Editing a minibinder against a bacterial DUF3150 protein

The target is a DUF3150 domain-containing protein from bacteria.

Target sequence: GLDDRVSGMGHTLFREVARDANELFERSVAGKNQISQRALNPLKRLRDKLDGLSFLDHRVQPMVEAMDNLFVRLPKTGPVTDNLYHELMATILILSDPDKMRMHGEGQLD

Starting binder sequence: SRERRREELREMFLDAYRKVGEELSREGLRTIFDVLARFLGAVSSPEEADRAFDEMLAEARREAAQ

In silico complex, binder last:
Amino acid sequence: GLDDRVSGMGHTLFREVARDANELFERSVAGKNQISQRALNPLKRLRDKLDGLSFLDHRVQPMVEAMDNLFVRLPKTGPVTDNLYHELMATILILSDPDKMRMHGEGQLD
Amino acid sequence: SRERRREELREMFLDAYRKVGEELSREGLRTIFDVLARFLGAVSSPEEADRAFDEMLAEARREAAQ
Repeated sequence: GLDDRVSGMGHTLFREVARDANELFERSVAGKNQISQRALNPLKRLRDKLDGLSFLDHRVQPMVEAMDNLFVRLPKTGPVTDNLYHELMATILILSDPDKMRMHGEGQLD
Repeated sequence: SRERRREELREMFLDAYRKVGEELSREGLRTIFDVLARFLGAVSSPEEADRAFDEMLAEARREAAQ
């Protein structure tokens, strides 16, 4: 039925976001102790992709809100270091795990 | 349930540690733990968070030492 079709689209979308997040992690995070401003644009595009899909799957809204709250605290220039770097790393790791991201959204509906 | 969310936190933290844990300080690992715990709603107090972090970090380090 329609719920199965929407669910299938949601799974594909979560996998696509996870793939993009994993590539961002490998390219811009792994083996470093800071994140450059250039890496933030891909992350913001991931947030926009996730937000743009909220009408198909509202389970993404808590994650989008968490990302927006973090973005407000990022420096306007220069690299992201220290605690903010670790917060960004954790955020990217959450995005890269589609099973956990889906389970979080389903748990919120309880 | 909170028990389910706590188990999810453990799984995510161990996975994070496998990917980056040996490169990070205890403080950096605690920051990652705090973000994950908040995302999942898995701990209800600072004292619970302290105990859970110590337990999960010790577990992660034992796993890595194998």

Every structure here, and every gain, loss or lack of change in binding, is a computed estimate rather than a measurement.

What happens when the starting binder, the first reference for comparison, receives E8->R, G28->E and F39->W? E8, in its first helix, rests against target K100 and M103. In its second helix, G28 grazes target H86, while F39 lies against target M63, I94 and H104 and has a backbone hydrogen bond with H104. Together the edits are predicted to impair binding, and the variant cannot be reliably placed on the target. Arginine may be repelled by target K100, or tryptophan may be too large, but the effects cannot be separated.

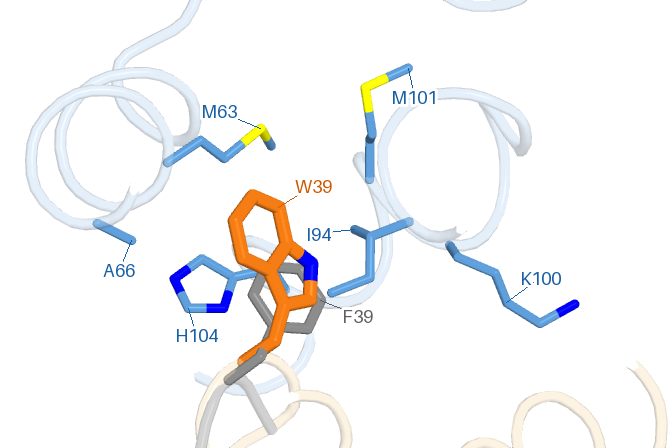
Binder edit F39->W, with the old side chain in gray, the new one in orange and target residues, including M63, I94 and H104, in blue. Here and below, any dashes link polar atoms that lie close in one sampled model; the discussion ignores those that don't recur across predictions.

How does A16->Y fare, at a first-helix position that only brushes target L93? It is predicted to impair binding. No dependable bound arrangement emerges, perhaps because a tyrosine ring needs much more room than alanine's methyl group.

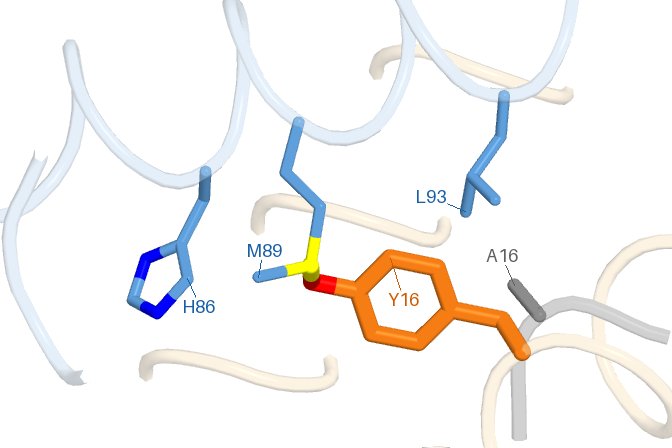
Binder edit A16->Y beside target H86, M89 and L93.

What comes of pairing I32->L with F39->K? Binder I32 sits against target A90, and F39 covers target M63, I94 and H104. This pair is predicted to impair binding and leaves the binder's placement uncertain. Putting a charge on a largely nonpolar patch is a plausible cause, though the reshaped side chain at position 32 may contribute.

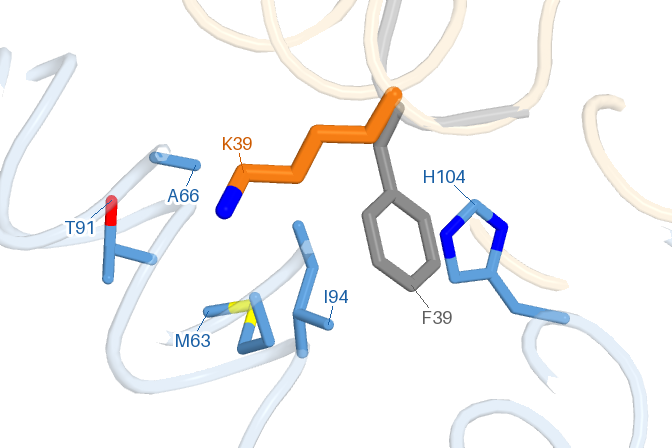
Binder edit F39->K, overlaid on the reference's pose, with target M63, I94 and H104.

What does L24->F do in the binder loop, where leucine touches target H86 and M89? The edit is predicted to impair binding, and the modelled complex is too uncertain to show new contacts. Both residues are hydrophobic, so the ring's size or shape is the likelier problem.

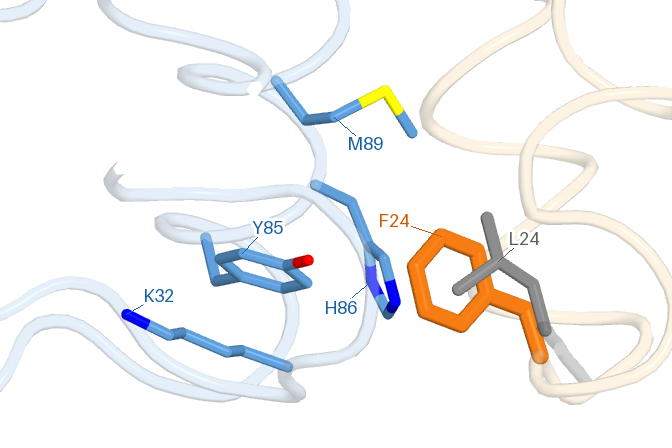
Binder edit L24->F with target K32, Y85, H86 and M89.

How does the binder respond to E8->R with I32->T? E8 lies against target K100 and M103, and I32 against target A90. Binding is predicted to be impaired, with no clear docking position. The charge reversal near a lysine and the smaller, more polar side chain at position 32 are both possible causes.

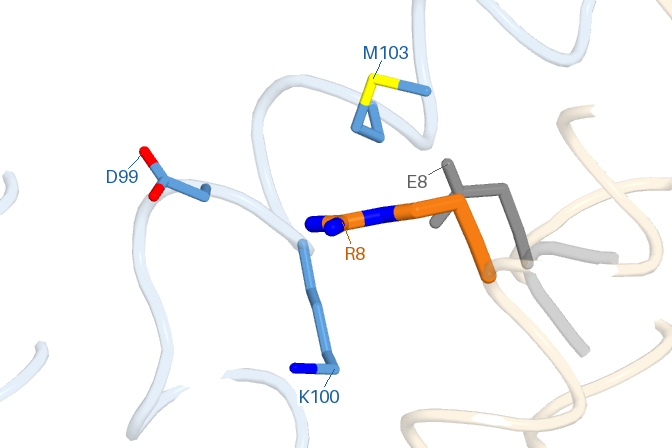
Binder edit E8->R near target D99, K100 and M103.

What follows from E11->A and F39->R? In the first helix, E11 forms a salt bridge with target K100, while F39 occupies the patch around target M63 and I94. The combination is predicted to impair binding, and it yields no trustworthy complex. Arginine may suit that patch poorly, although the salt bridge is removed at the same time.

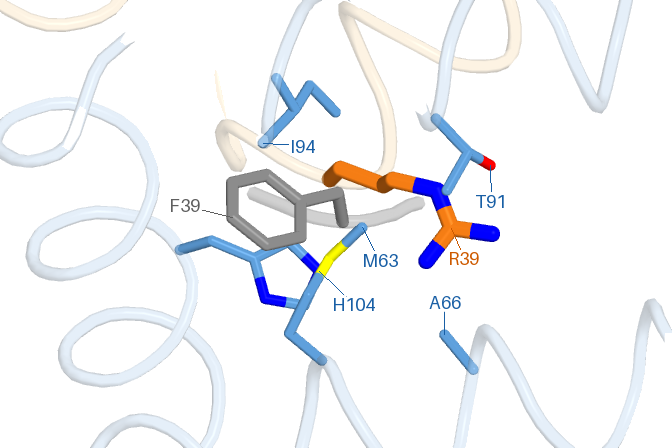
Binder edit F39->R with target M63, T91, I94 and H104.

What if E11->Q alone alters that salt-bridge partner of target K100? Binding is predicted to stay about the same, so the starting design remains the reference. Glutamine makes only marginal contact with the lysine, which suggests that the charge at binder position 11 is dispensable when a similar polar side chain takes its place.

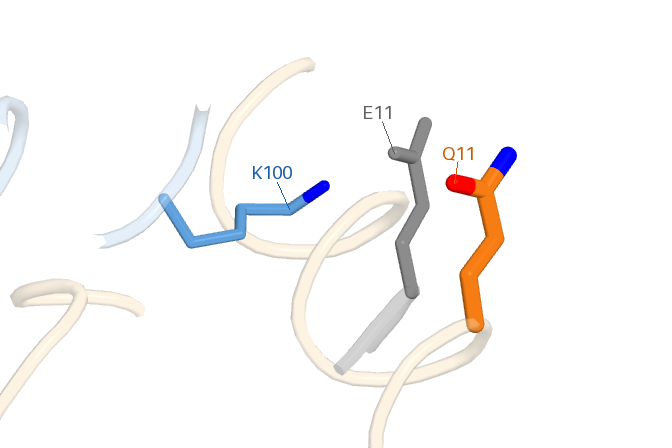
Binder edit E11->Q beside target K100.

Does E23->D matter, in a loop residue that only skims target G31? It is predicted to improve binding, and this variant becomes the reference. The shorter aspartate has no consistent contact with the target, so the contacts do not explain the gain. An effect on the loop's own shape is possible.

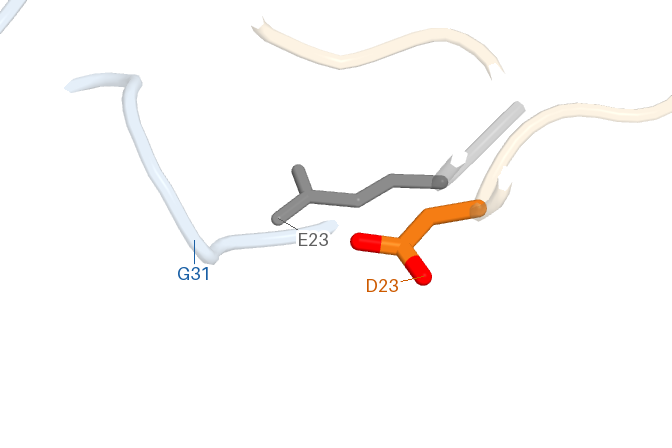
Binder edit E23->D near target G31.

How does E11->L fare in place of the glutamate paired with target K100? This edit is predicted to impair binding. Leucine finds no lasting partner on the target. Since glutamine is tolerated, the cost probably comes from putting a hydrophobic group in a polar spot more than from losing the charge.

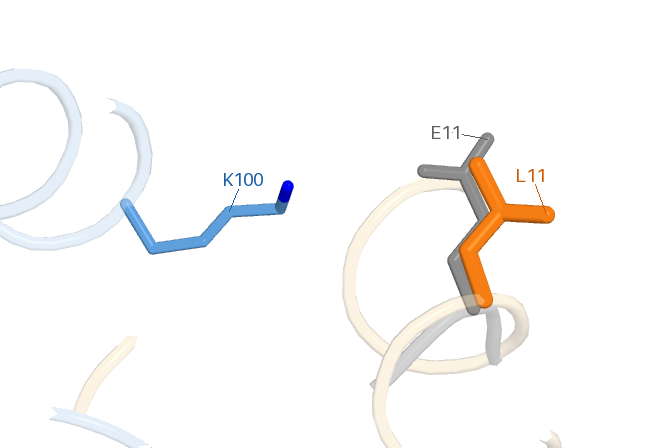
Binder edit E11->L beside target K100.

What is the effect of L24->I, where the reference's leucine leans on target H86? The swap is predicted to improve binding and is carried forward. Isoleucine touches both target H86 and M89, the latter a contact that leucine makes in the starting design but lacks after the edit at position 23. Set beside the phenylalanine result, this suggests that a compact side chain branching close to the backbone fits here.

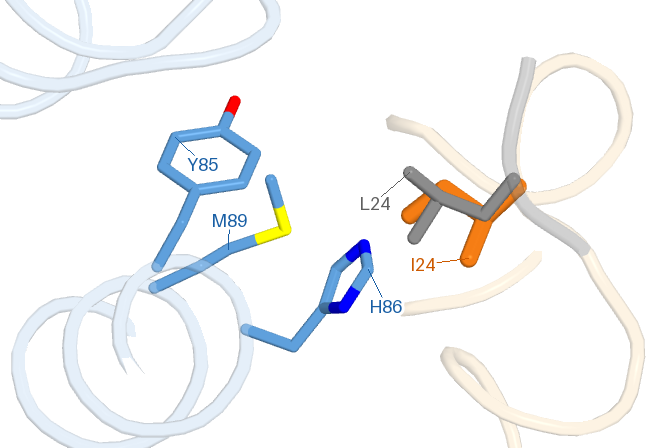
Binder edit L24->I with target Y85, H86 and M89.

What do K19->R and L36->Q do together? K19, at the end of the first helix, scarcely reaches target L93, and L36, in the second, touches target I94. They are predicted to improve binding, and both enter the reference. R19 lies along target F25 and L93, hydrogen-bonds to N22 and forms a salt bridge with E26, while binder Q36 keeps the contact with target I94. Arginine's broad, charged tip can serve several partners and seems the likelier source of the gain, though neither edit is tested alone.

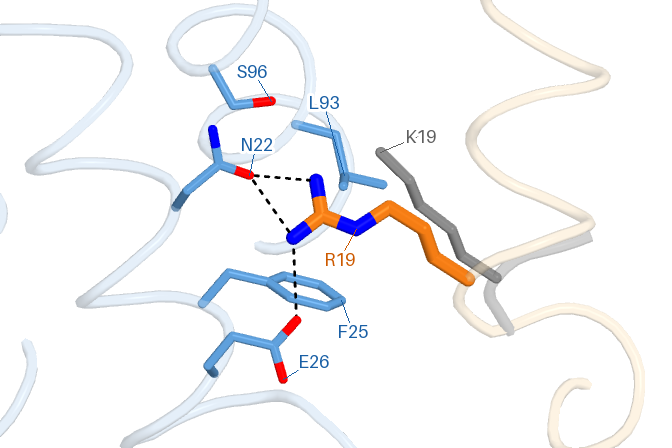
Binder edit K19->R among target N22, F25, E26 and L93.

How do R5->N, V35->Y and F39->V play out? Binder R5 brushes the target's tail at G107, Q108 and D110, V35 sits on target E87 and A90, and F39 now touches target M63, I94, K100, M101 and H104. The set is predicted to impair binding, and the binder shifts on the target. Y35 adds contacts with target A66, T91 and I94, including a hydrogen bond to T91, but V39 retains only target M63 and I94, and N5 has no steady partner. The tyrosine's new contacts may fail to make up for the lost phenylalanine ring, or its bulk may itself displace the binder.

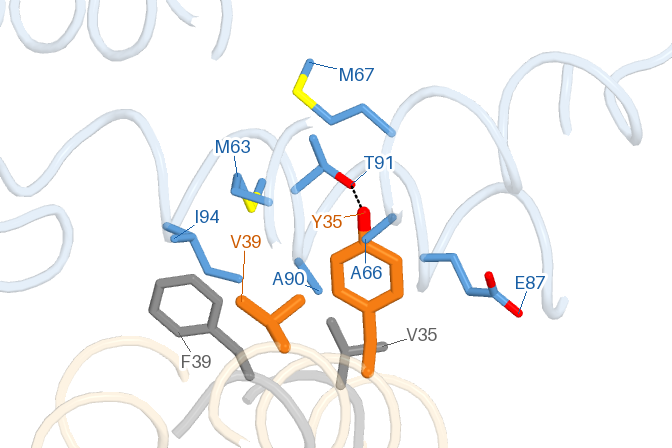
Binder edits V35->Y and F39->V with target M63, E87, A90, T91 and I94.

What about R19->T, T31->S and L40->G? R19 engages target N22, F25, E26 and L93. In the second helix, T31 hydrogen-bonds to target N83 and touches H86 and E87, while binder L40 grazes target H104. These edits are predicted to impair binding severely, leaving no reliable bound structure. Threonine is probably too short to replace arginine, and glycine may loosen the helix, but the blame cannot be divided.

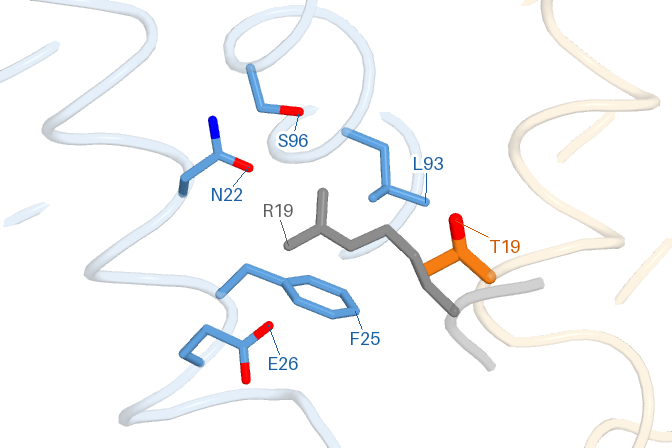
Binder edit R19->T with target N22, F25, E26 and L93.

What changes with G28->E and E48->S? G28 has only a glancing contact with target H86, and E48, in the third helix, has no regular contact with the target. The variant is predicted to impair binding. E28 settles against target H86, S48 stays out of contact, and binder F39 trades its backbone hydrogen bond with target H104 for one with G105. The contacts offer no clear explanation, though an added negative charge may be unwelcome near target D82 and E87.

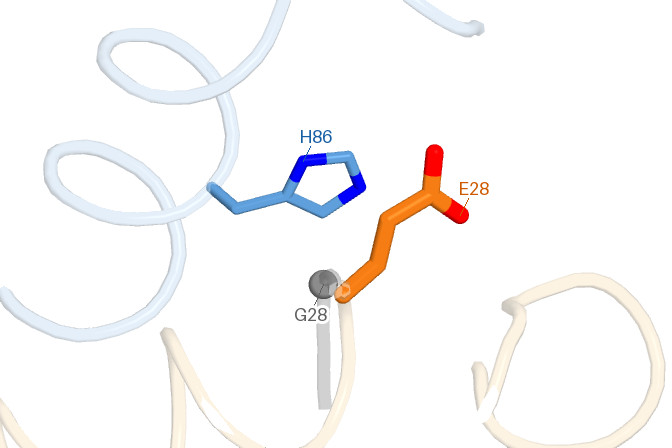
Binder edit G28->E beside target H86.

Where do R5->K, R19->K and V35->G lead? R5 skims the target's tail, R19 spans the site around target F25 and E26, and V35 covers target E87 and A90. Binding is predicted to be greatly impaired. K19 keeps only target F25, G35 hardly reaches target I94, and K5 makes no stable contact. Positive charge alone seems unable to reproduce arginine's interactions, and removing the valine side chain may cost both packing and helix stability.

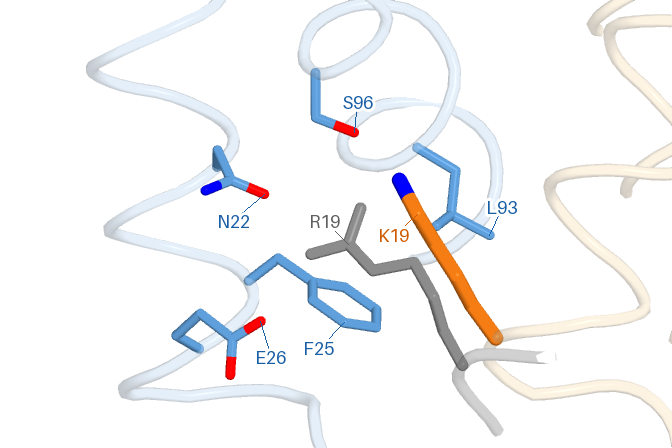
Binder edit R19->K with target N22, F25, E26 and L93.

What results from G28->H, T31->V and E48->A? G28 just reaches target H86, T31 hydrogen-bonds to target N83 and touches H86 and E87, and binder E48 has no consistent target partner. The trio is predicted to improve binding and becomes the reference. H28 lies against target D82 and H86 and hydrogen-bonds to N83, while binder V31 nestles against target N83, H86 and E87. A48 stays out of contact, and R19 gains a hydrogen bond to target S96. Histidine may take over threonine's polar role while valine fills its space, though no single edit can be credited.

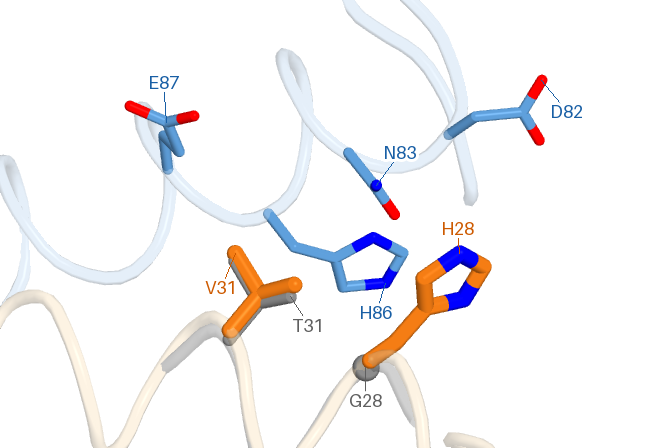
Binder edits T31->V and G28->H with target D82, N83, H86 and E87.

How do V20->T and E27->Y compare with this reference? V20, in the loop, rests on target F25 and M89, and E27, in the second helix, lightly touches target N83. They are predicted to impair binding sharply. T20 keeps target M89 but loses F25. Y27 presses against target N83 and hydrogen-bonds to it, while binder V31 loses its contact there. A hydroxyl may suit the nonpolar site at position 20 poorly, and the tyrosine may merely displace an existing contact.

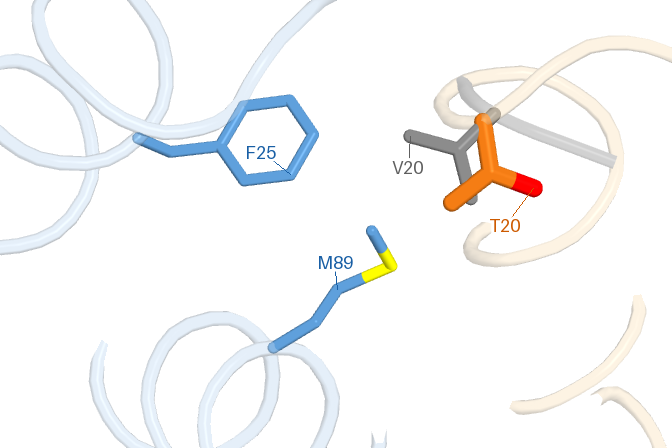
Binder edit V20->T beside target F25 and M89.

What do R19->H and R38->Q bring? R19 contacts target N22, F25, E26, L93 and S96, whereas R38, in the second helix, has no persistent target contact. The pair is predicted to impair binding by a wide margin, and the binder's position becomes uncertain. Histidine is shorter than arginine and mostly uncharged, so position 19 is the likelier cause, though R38->Q cannot be excluded.

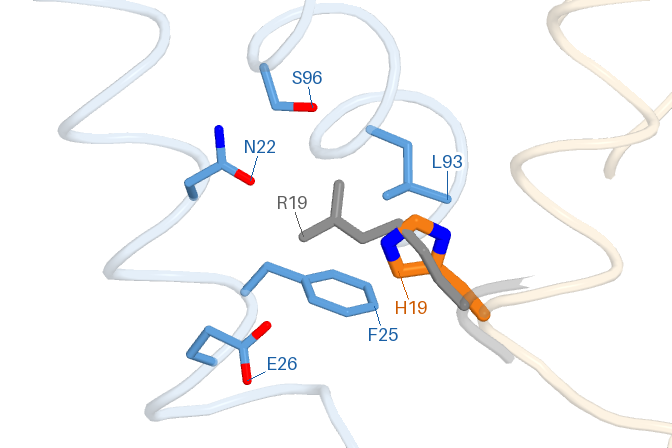
Binder edit R19->H with target N22, F25, E26, L93 and S96.

The best design overall carries K19->R, E23->D, L24->I, G28->H, T31->V, L36->Q and E48->A, which together are predicted to improve binding greatly over the start. Its interface is modelled with confidence.

Final binder sequence: SRERRREELREMFLDAYRRVGEDISREHLRVIFDVQARFLGAVSSPEAADRAFDEMLAEARREAAQ

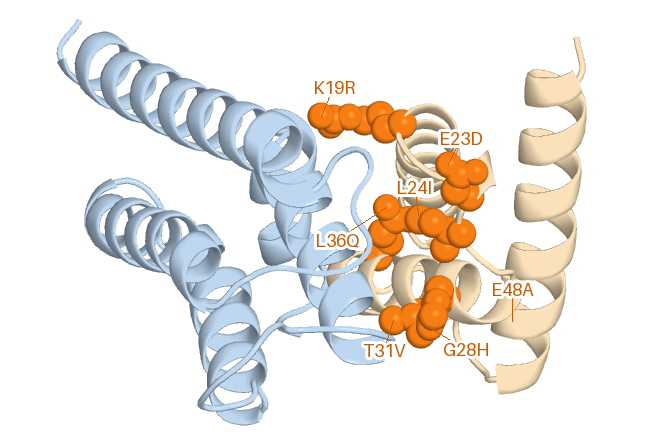
The whole final complex, with the target in pale blue, the binder in pale orange and the side chains that differ from the start as orange spheres.

Against this target, the predictions favor a run of well-fitted nonpolar side chains on the binder: phenylalanine at 39 for target M63, I94 and H104, isoleucine at 32 and valine at 35 around target A90, valine at 20 for target F25 and M89, and isoleucine at 24 for target H86 and M89. Of these, only position 24 is tested alone, so the other preferences are inferred from combined edits.

Around that core, they favor arginine at binder position 19, reaching target N22, E26 and S96, and histidine at 28 together with valine at 31, facing target N83 and H86. Aspartate is preferred at binder position 23 for reasons the contacts do not reveal. Near target K100, the favored binder keeps glutamate at 8 and a polar residue, glutamate or glutamine, at 11.

The predictions disfavor large rings at binder positions 16 and 24 and leucine at 11. With less certainty about the individual edits, they also argue against replacing F39, shortening R19, making V20 or I32 polar, reversing the charge at 8, adding an acid at 28, or putting glycine at 35 or 40 in the second helix.